Student: What chemical problem does this site pose?

Tutor: The target, a bacterial regulator of ribonuclease activity B domain-containing protein, offers strands and a neighboring helix where acidic side chains lie among aromatic ones. A binder must cover the nonpolar surface without leaving buried carboxylates or backbone groups unpaired.

Student: Here is the target: METNKASIDATYSQMQQDGWDTSSPLQWGFFFIAKAEEDLMGIYSELVDHDYVVQNVHQDDEGDWTLFVSKTEVLAADKLARRCSAFNELAEAYGAFFDGWDVERLQADEAEQVH

And the starting nanobody: EVQLVESGGGLVQPGGSLRLSCAASGRTSSIRIMAWYRQAPGKGRELVAGIRSSGRTKYADSVKGRFTISRDNAKNTLYLQMNSLRPEDTAVYYCVASERYGNSNYGFEISTNDYWGQGTLVTVSS

Predicted complex (target, then binder):
Amino acid sequence: METNKASIDATYSQMQQDGWDTSSPLQWGFFFIAKAEEDLMGIYSELVDHDYVVQNVHQDDEGDWTLFVSKTEVLAADKLARRCSAFNELAEAYGAFFDGWDVERLQADEAEQVH
Amino acid sequence: EVQLVESGGGLVQPGGSLRLSCAASGRTSSIRIMAWYRQAPGKGRELVAGIRSSGRTKYADSVKGRFTISRDNAKNTLYLQMNSLRPEDTAVYYCVASERYGNSNYGFEISTNDYWGQGTLVTVSS
């Protein structure tokens, strides 16, 4: 994935215009692609110590393996940009490809409750 | 919040074509991703095709070259053009919408916050 800080900043601005609280925890997803499952398991092994949750691992009809990991966290735009650069390097170290990221708001029953 | 209504399903012979439509209503400005999922009898739901608000698309390998996803932003309507239909395409087809932001090709996977339509049945019978 090509890392582009300006694109990330524009996305954060749009999230804020749509009423998202970008200073609160959100569910961040990251996607890795490899030709072999073992390469993704290597990436997973490194991420497990940083509180990532494996949401899905599967193989498509063309033989490509995908890894979807997620983490609920507060993630500022500068930190997301550094994260994407680090994940490009991590993927490259295993002969894999960092596909990109997504983010969603937590469901009401998953959000931090105010008491 | 967001309501999704599918239409265009029906019975068609192998090799035939159908066009599915999904009308979105409600808070449609918050939708960032729309997709078609399908569920064959006795199987789980699977992604067929997805489109982001940027226009970027993804297709399941089993439908590449035969199916085309498109979106009419002015009408808030999602389409699936299905050509060269096969008996294996028989399923209930669901329209799905998501408020997720992002840039991943694989970010079309089911999320806990996705909105789902009621489904439209497609039967491809020899």

How do they meet?

Tutor: Mainly through the binder's CDR3 loop, which hydrogen-bonds along target D99, W101 and V103. Numbering is sequential along each chain, not an antibody scheme. All structures and outcomes here come from prediction, not from an assay. Each trial is compared with the parent sequence, the best design so far.

Student: Does the Y101->F variant lose affinity for the target?

Tutor: No, it gains predicted affinity and becomes the parent sequence. The ring still rests against target T11, Q14, M15 and W20, and the backbone still pairs with target V103. Packing replaces the hydrogen bond to target D18, suggesting that this pocket has little need for a hydroxyl.

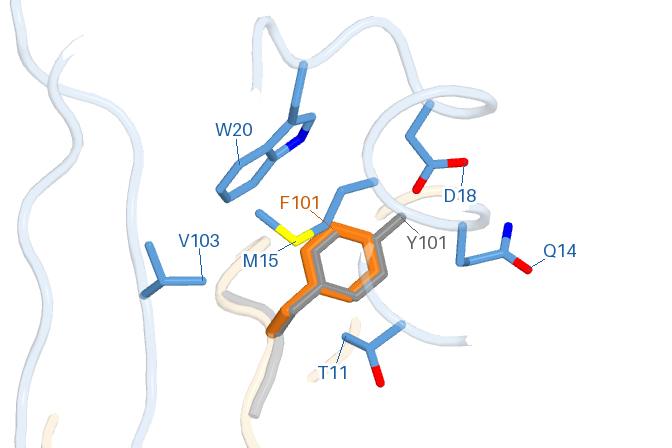
Y101->F, with the old side chain gray, the new one orange, and target T11, Q14, M15, D18, W20 and V103 blue. The close-ups each come from a single predicted structure, whose polar contacts are dashed; the description keeps to bonds found in a majority of the models.

Student: How does S104->F change binding?

Tutor: It sharply erodes predicted binding. Serine sits against target F31, D99 and G100. Phenylalanine also reaches target W101 and D102, but binder N103 loses hydrogen bonds to W101. The bulk probably disturbs the loop's fit along the strand.

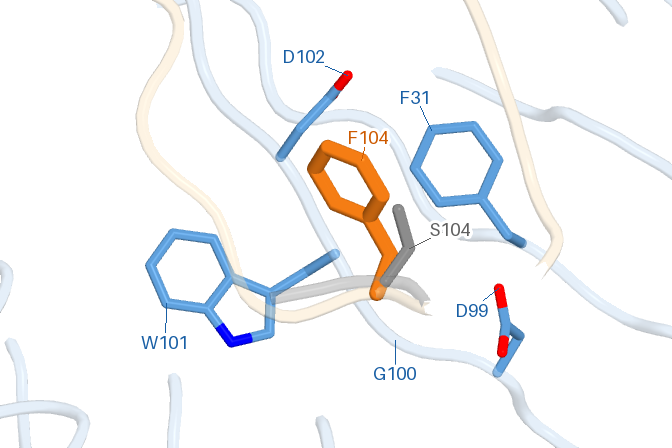
S104->F with target F31, D99, G100, W101 and D102.

Student: Is R100->N tolerated without loss of affinity?

Tutor: No, predicted affinity is lost. Arginine lies along target D102, V103 and E104 and forms salt bridges with both acids. The shorter, neutral asparagine only grazes them, so reach and charge may both matter.

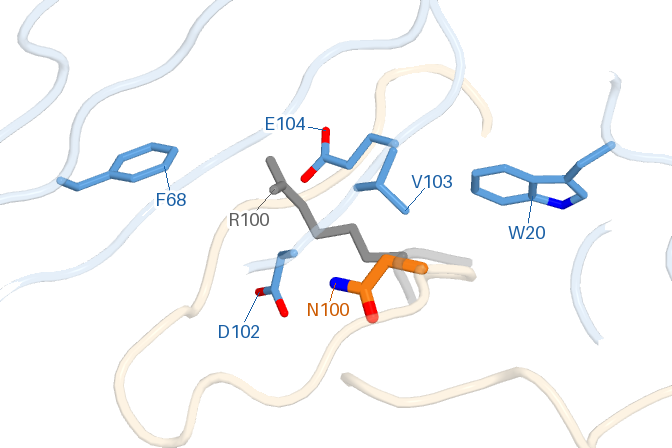
R100->N with target D102, V103 and E104.

Student: If built, would F101->S/S104->Y/F108->R beat the parent sequence?

Tutor: Probably not; it is predicted to fall far short. It removes the ring beside the target helix, enlarges position 104 and puts a charge where binder F108 brushed target F31. The complex cannot be placed reliably, so the new contacts are unknown.

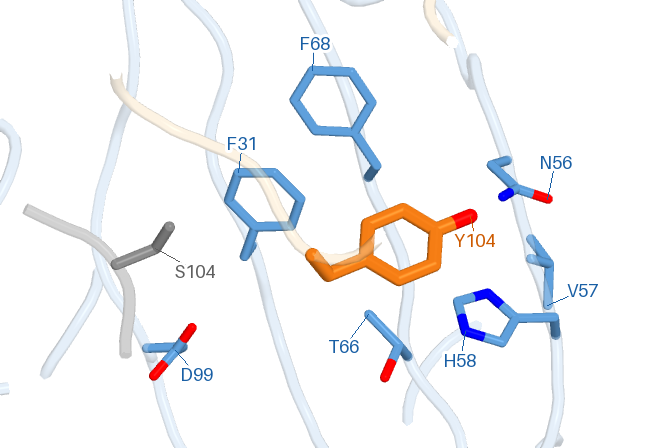
S104->Y, overlaid on the earlier design's pose, with target F31, H58, F68 and D99.

Student: Does N113->Y lose affinity?

Tutor: Yes, modelled affinity drops. Asparagine touches and hydrogen-bonds to target Q107, whereas tyrosine finds no lasting partner. A compact polar group seems to fit better here.

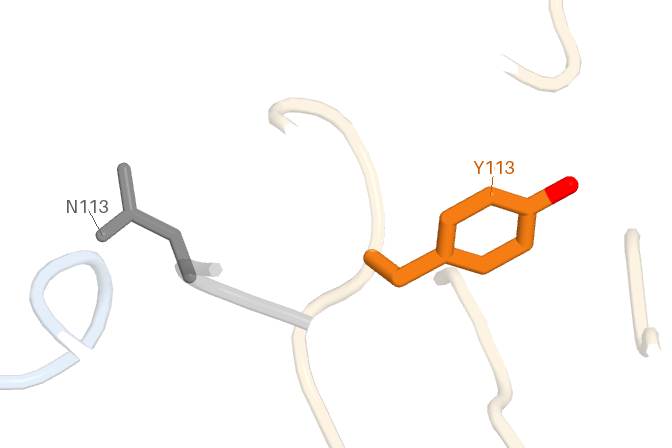
N113->Y, with the old binder overlaid on the new pose and no target residue close enough to draw.

Student: What does R100->A/G102->S/G107->Y do to binding?

Tutor: It weakens predicted binding. Binder S102 adds a hydrogen bond to the backbone of target W101, and Y107 trades glycine's backbone bond to target D99 for contact with target F31, H58 and T66. Alanine, however, gives up both of arginine's salt bridges. That may outweigh the gains, though the replacements are not separated.

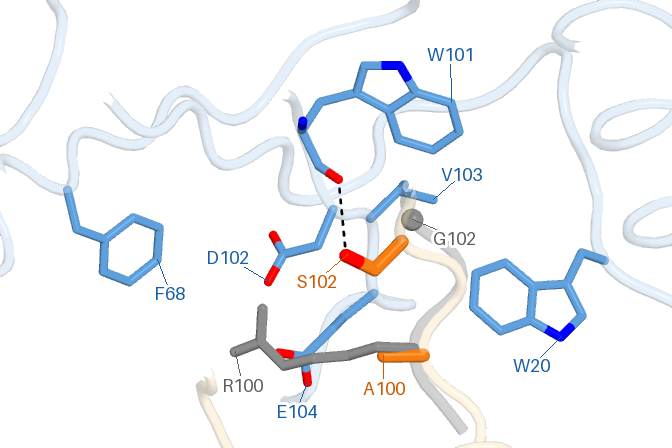
R100->A/G102->S with target W101, D102, V103 and E104.

Student: Is F101->Y/N103->S/S111->T tolerated?

Tutor: No, computed affinity falls. Tyrosine regains its bond to target D18, serine keeps hydrogen bonds to target W101 but loses asparagine's packing there, and threonine holds target E104 while reaching target F68. The first trial makes the returning hydroxyl a suspect, but the others may contribute.

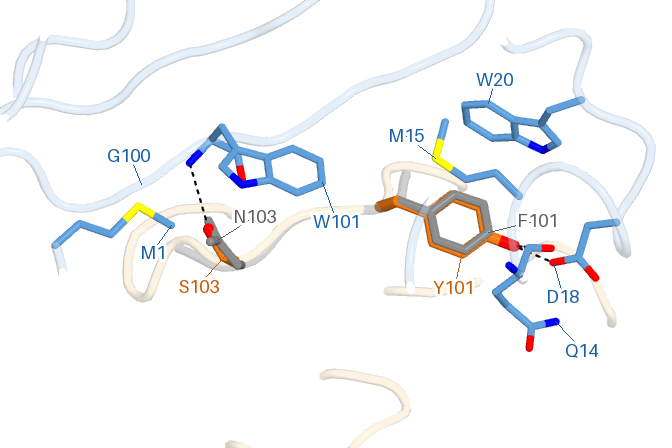
F101->Y/N103->S with target Q14, D18, W20 and W101.

Student: Would R100->I/F101->Y/S104->W outdo the parent sequence?

Tutor: Probably not; expected binding is much weaker. No trustworthy arrangement emerges to explain it, but losing R100, having tyrosine at 101 and enlarging 104 each echo an unfavorable single difference.

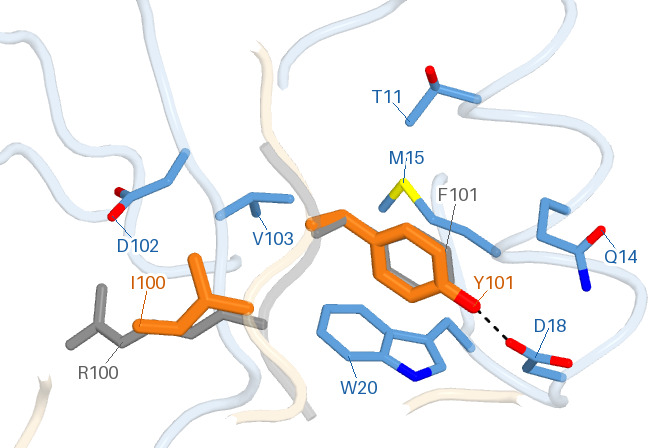
R100->I/F101->Y with target Q14, D18, W20, D102 and V103.

Student: Does I33->L/N105->L/I110->V lose affinity?

Tutor: No, predicted affinity rises, and all three enter the parent sequence. Binder V110 meets target F68, where isoleucine had no stable contact. Position 33, in CDR1, stays off the target, and L105 keeps the backbone bond to target D99. Elsewhere, binder R52 gains a salt bridge to target D102, while R100 loses its bridge to target E104. The new packing may help, but no replacement can be credited alone.

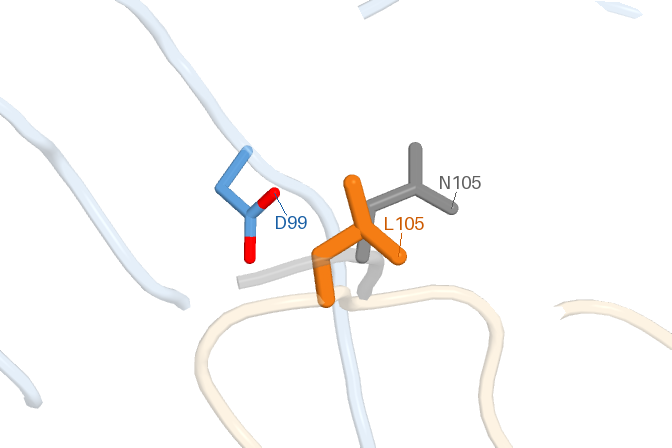
N105->L with target D99.

Student: How does V110->L affect binding?

Tutor: It erodes modelled binding. Leucine loses valine's contact with target F68, and hydrogen bonds from binder E109 to target H58 and binder T112 to target E104 disappear. Being hydrophobic is apparently not enough; shape seems to count.

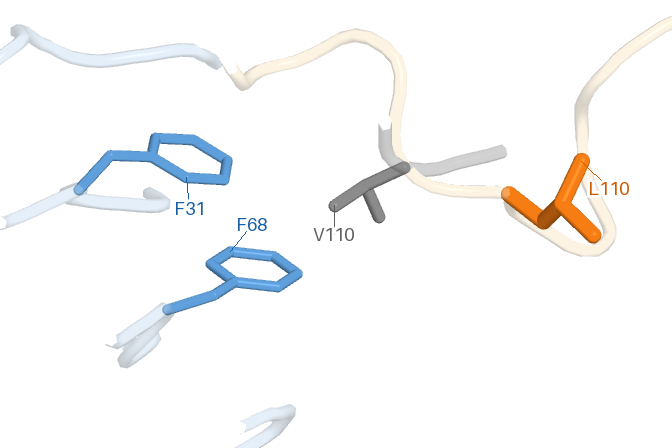
V110->L with target F31 and F68.

Student: Is E99->L/Y106->S/V110->W tolerated without loss of affinity?

Tutor: Yes, and predicted affinity even improves, so this becomes the parent sequence. Tryptophan spreads beyond target F68 to Q27, G29, F31, D102 and E104. Serine gives up tyrosine's contacts with target I33 and T66 but adds a hydrogen bond to target D99, while leucine forfeits the salt bridge to target R105. The broad indole covering the strands is a plausible cause, though it is not isolated.

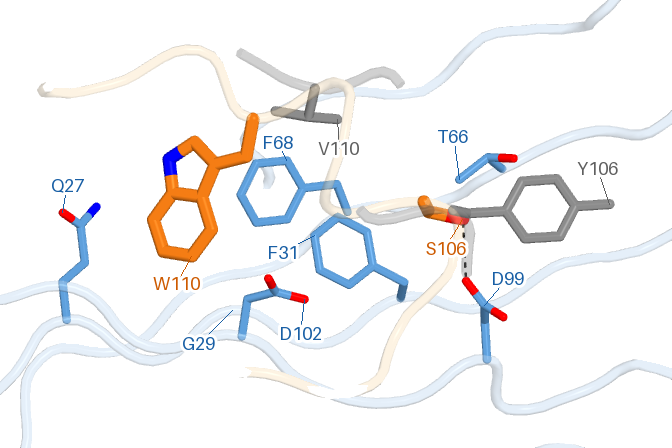
Y106->S/V110->W with target Q27, G29, F31, F68, D99 and D102.

Student: If built, would R32->L bind better than the parent sequence?

Tutor: Probably not; the prediction puts it far behind. This CDR1 arginine leans on target Q14 and forms a salt bridge with target D18. Leucine does neither and merely skims target D102, suggesting that the charge pair helps anchor the binder to the helix.

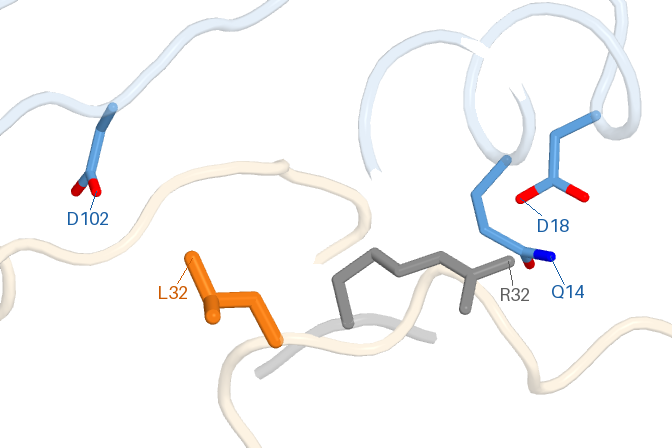
R32->L with target Q14, D18 and D102.

Student: Does F101->L/G102->K/L105->F lose affinity?

Tutor: Yes, the predicted loss is large. It removes the ring at 101, puts a long chain where glycine skirted target W101 and D102, and enlarges a residue whose backbone bonds to target D99. Without a dependable model of the complex, the cause stays open.

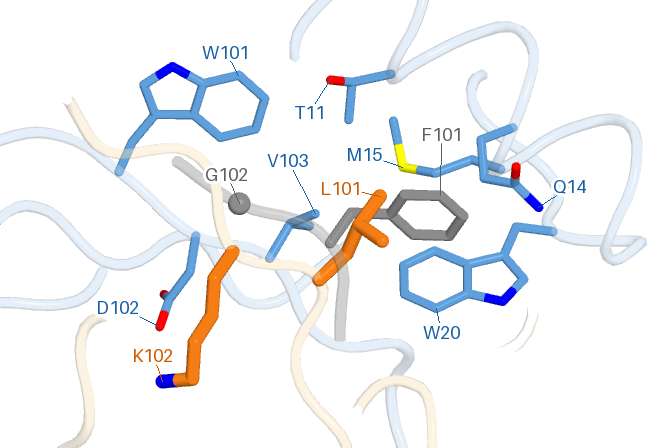
F101->L/G102->K with target M15, W20, W101 and D102.

Student: How does E109->G change binding?

Tutor: It reduces expected binding. The hydrogen bond to target H58 goes, and binder W110 loses touch with target Q27 and G29. Glycine's flexibility may unsettle the neighboring ring.

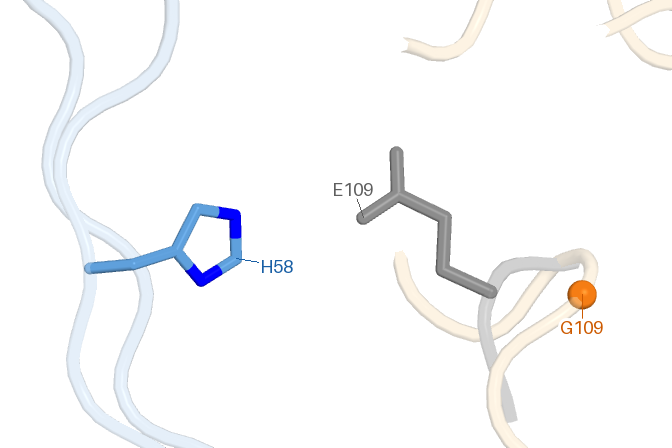
E109->G with target H58.

Student: Is F101->Y/G102->F/S104->D tolerated?

Tutor: No, computed affinity falls steeply, and the binder's placement is too uncertain to read contacts from. Aspartate replaces a serine lying by target D99 and D102, so repulsion is plausible. Crowding at 102 and the hydroxyl at 101 could add to it.

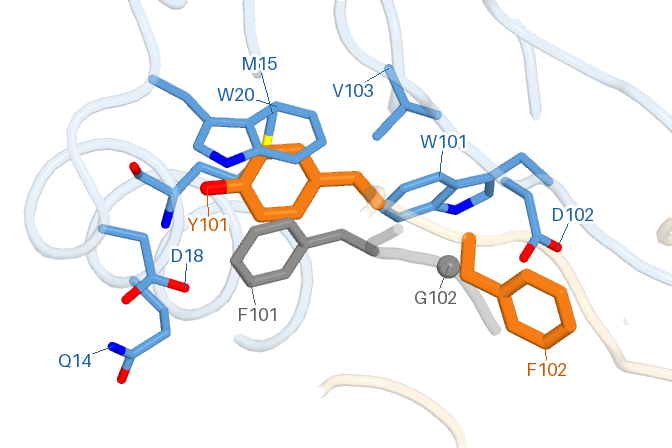
F101->Y/G102->F, overlaid on the earlier design's pose, with target D18, W20, W101 and D102.

Student: Which design is best overall?

Tutor: The one carrying I33->L/E99->L/Y101->F/N105->L/Y106->S/I110->W. It is predicted to bind far better than the start, with a confidently modelled interface. Its sequence is: EVQLVESGGGLVQPGGSLRLSCAASGRTSSIRLMAWYRQAPGKGRELVAGIRSSGRTKYADSVKGRFTISRDNAKNTLYLQMNSLRPEDTAVYYCVASLRFGNSLSGFEWSTNDYWGQGTLVTVSS

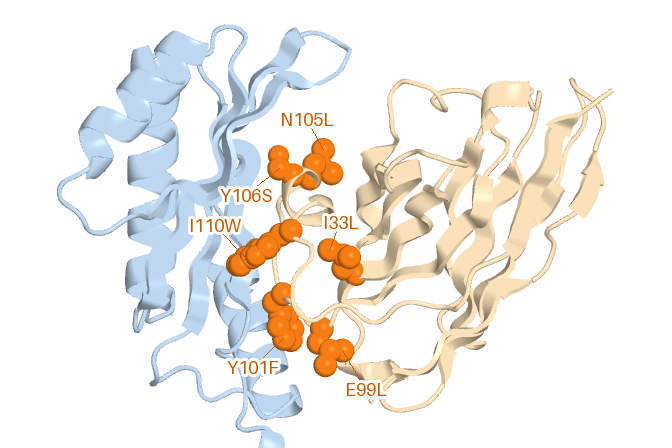
The final complex, with the target pale blue, the binder pale orange and side chains that differ from the start as orange spheres.

Student: So what does this target want from a binder?

Tutor: The predictions favor a CDR3 whose backbone bonds along target D99, W101 and V103, with an aromatic ring on either side of that stretch. Binder F101 lies against the helix and target W20, and binder W110, which arrives with other replacements, covers target F31 and F68.

They also favor arginines facing the acidic surface: binder R32 at target D18 above all, and R100 along target V103 and E104. Binder R52 pairs with target D102, though no trial tests it. Polar residues at binder E109 and N113 appear worth keeping, as does the small serine at 104.

They disfavor removing R32 or R100, tyrosine at 101, leucine at 110 and bulk at 104. Variants with an acid at 104, no ring at 101 or anything larger than glycine at 102 also fare worse, though that evidence comes only from combined replacements.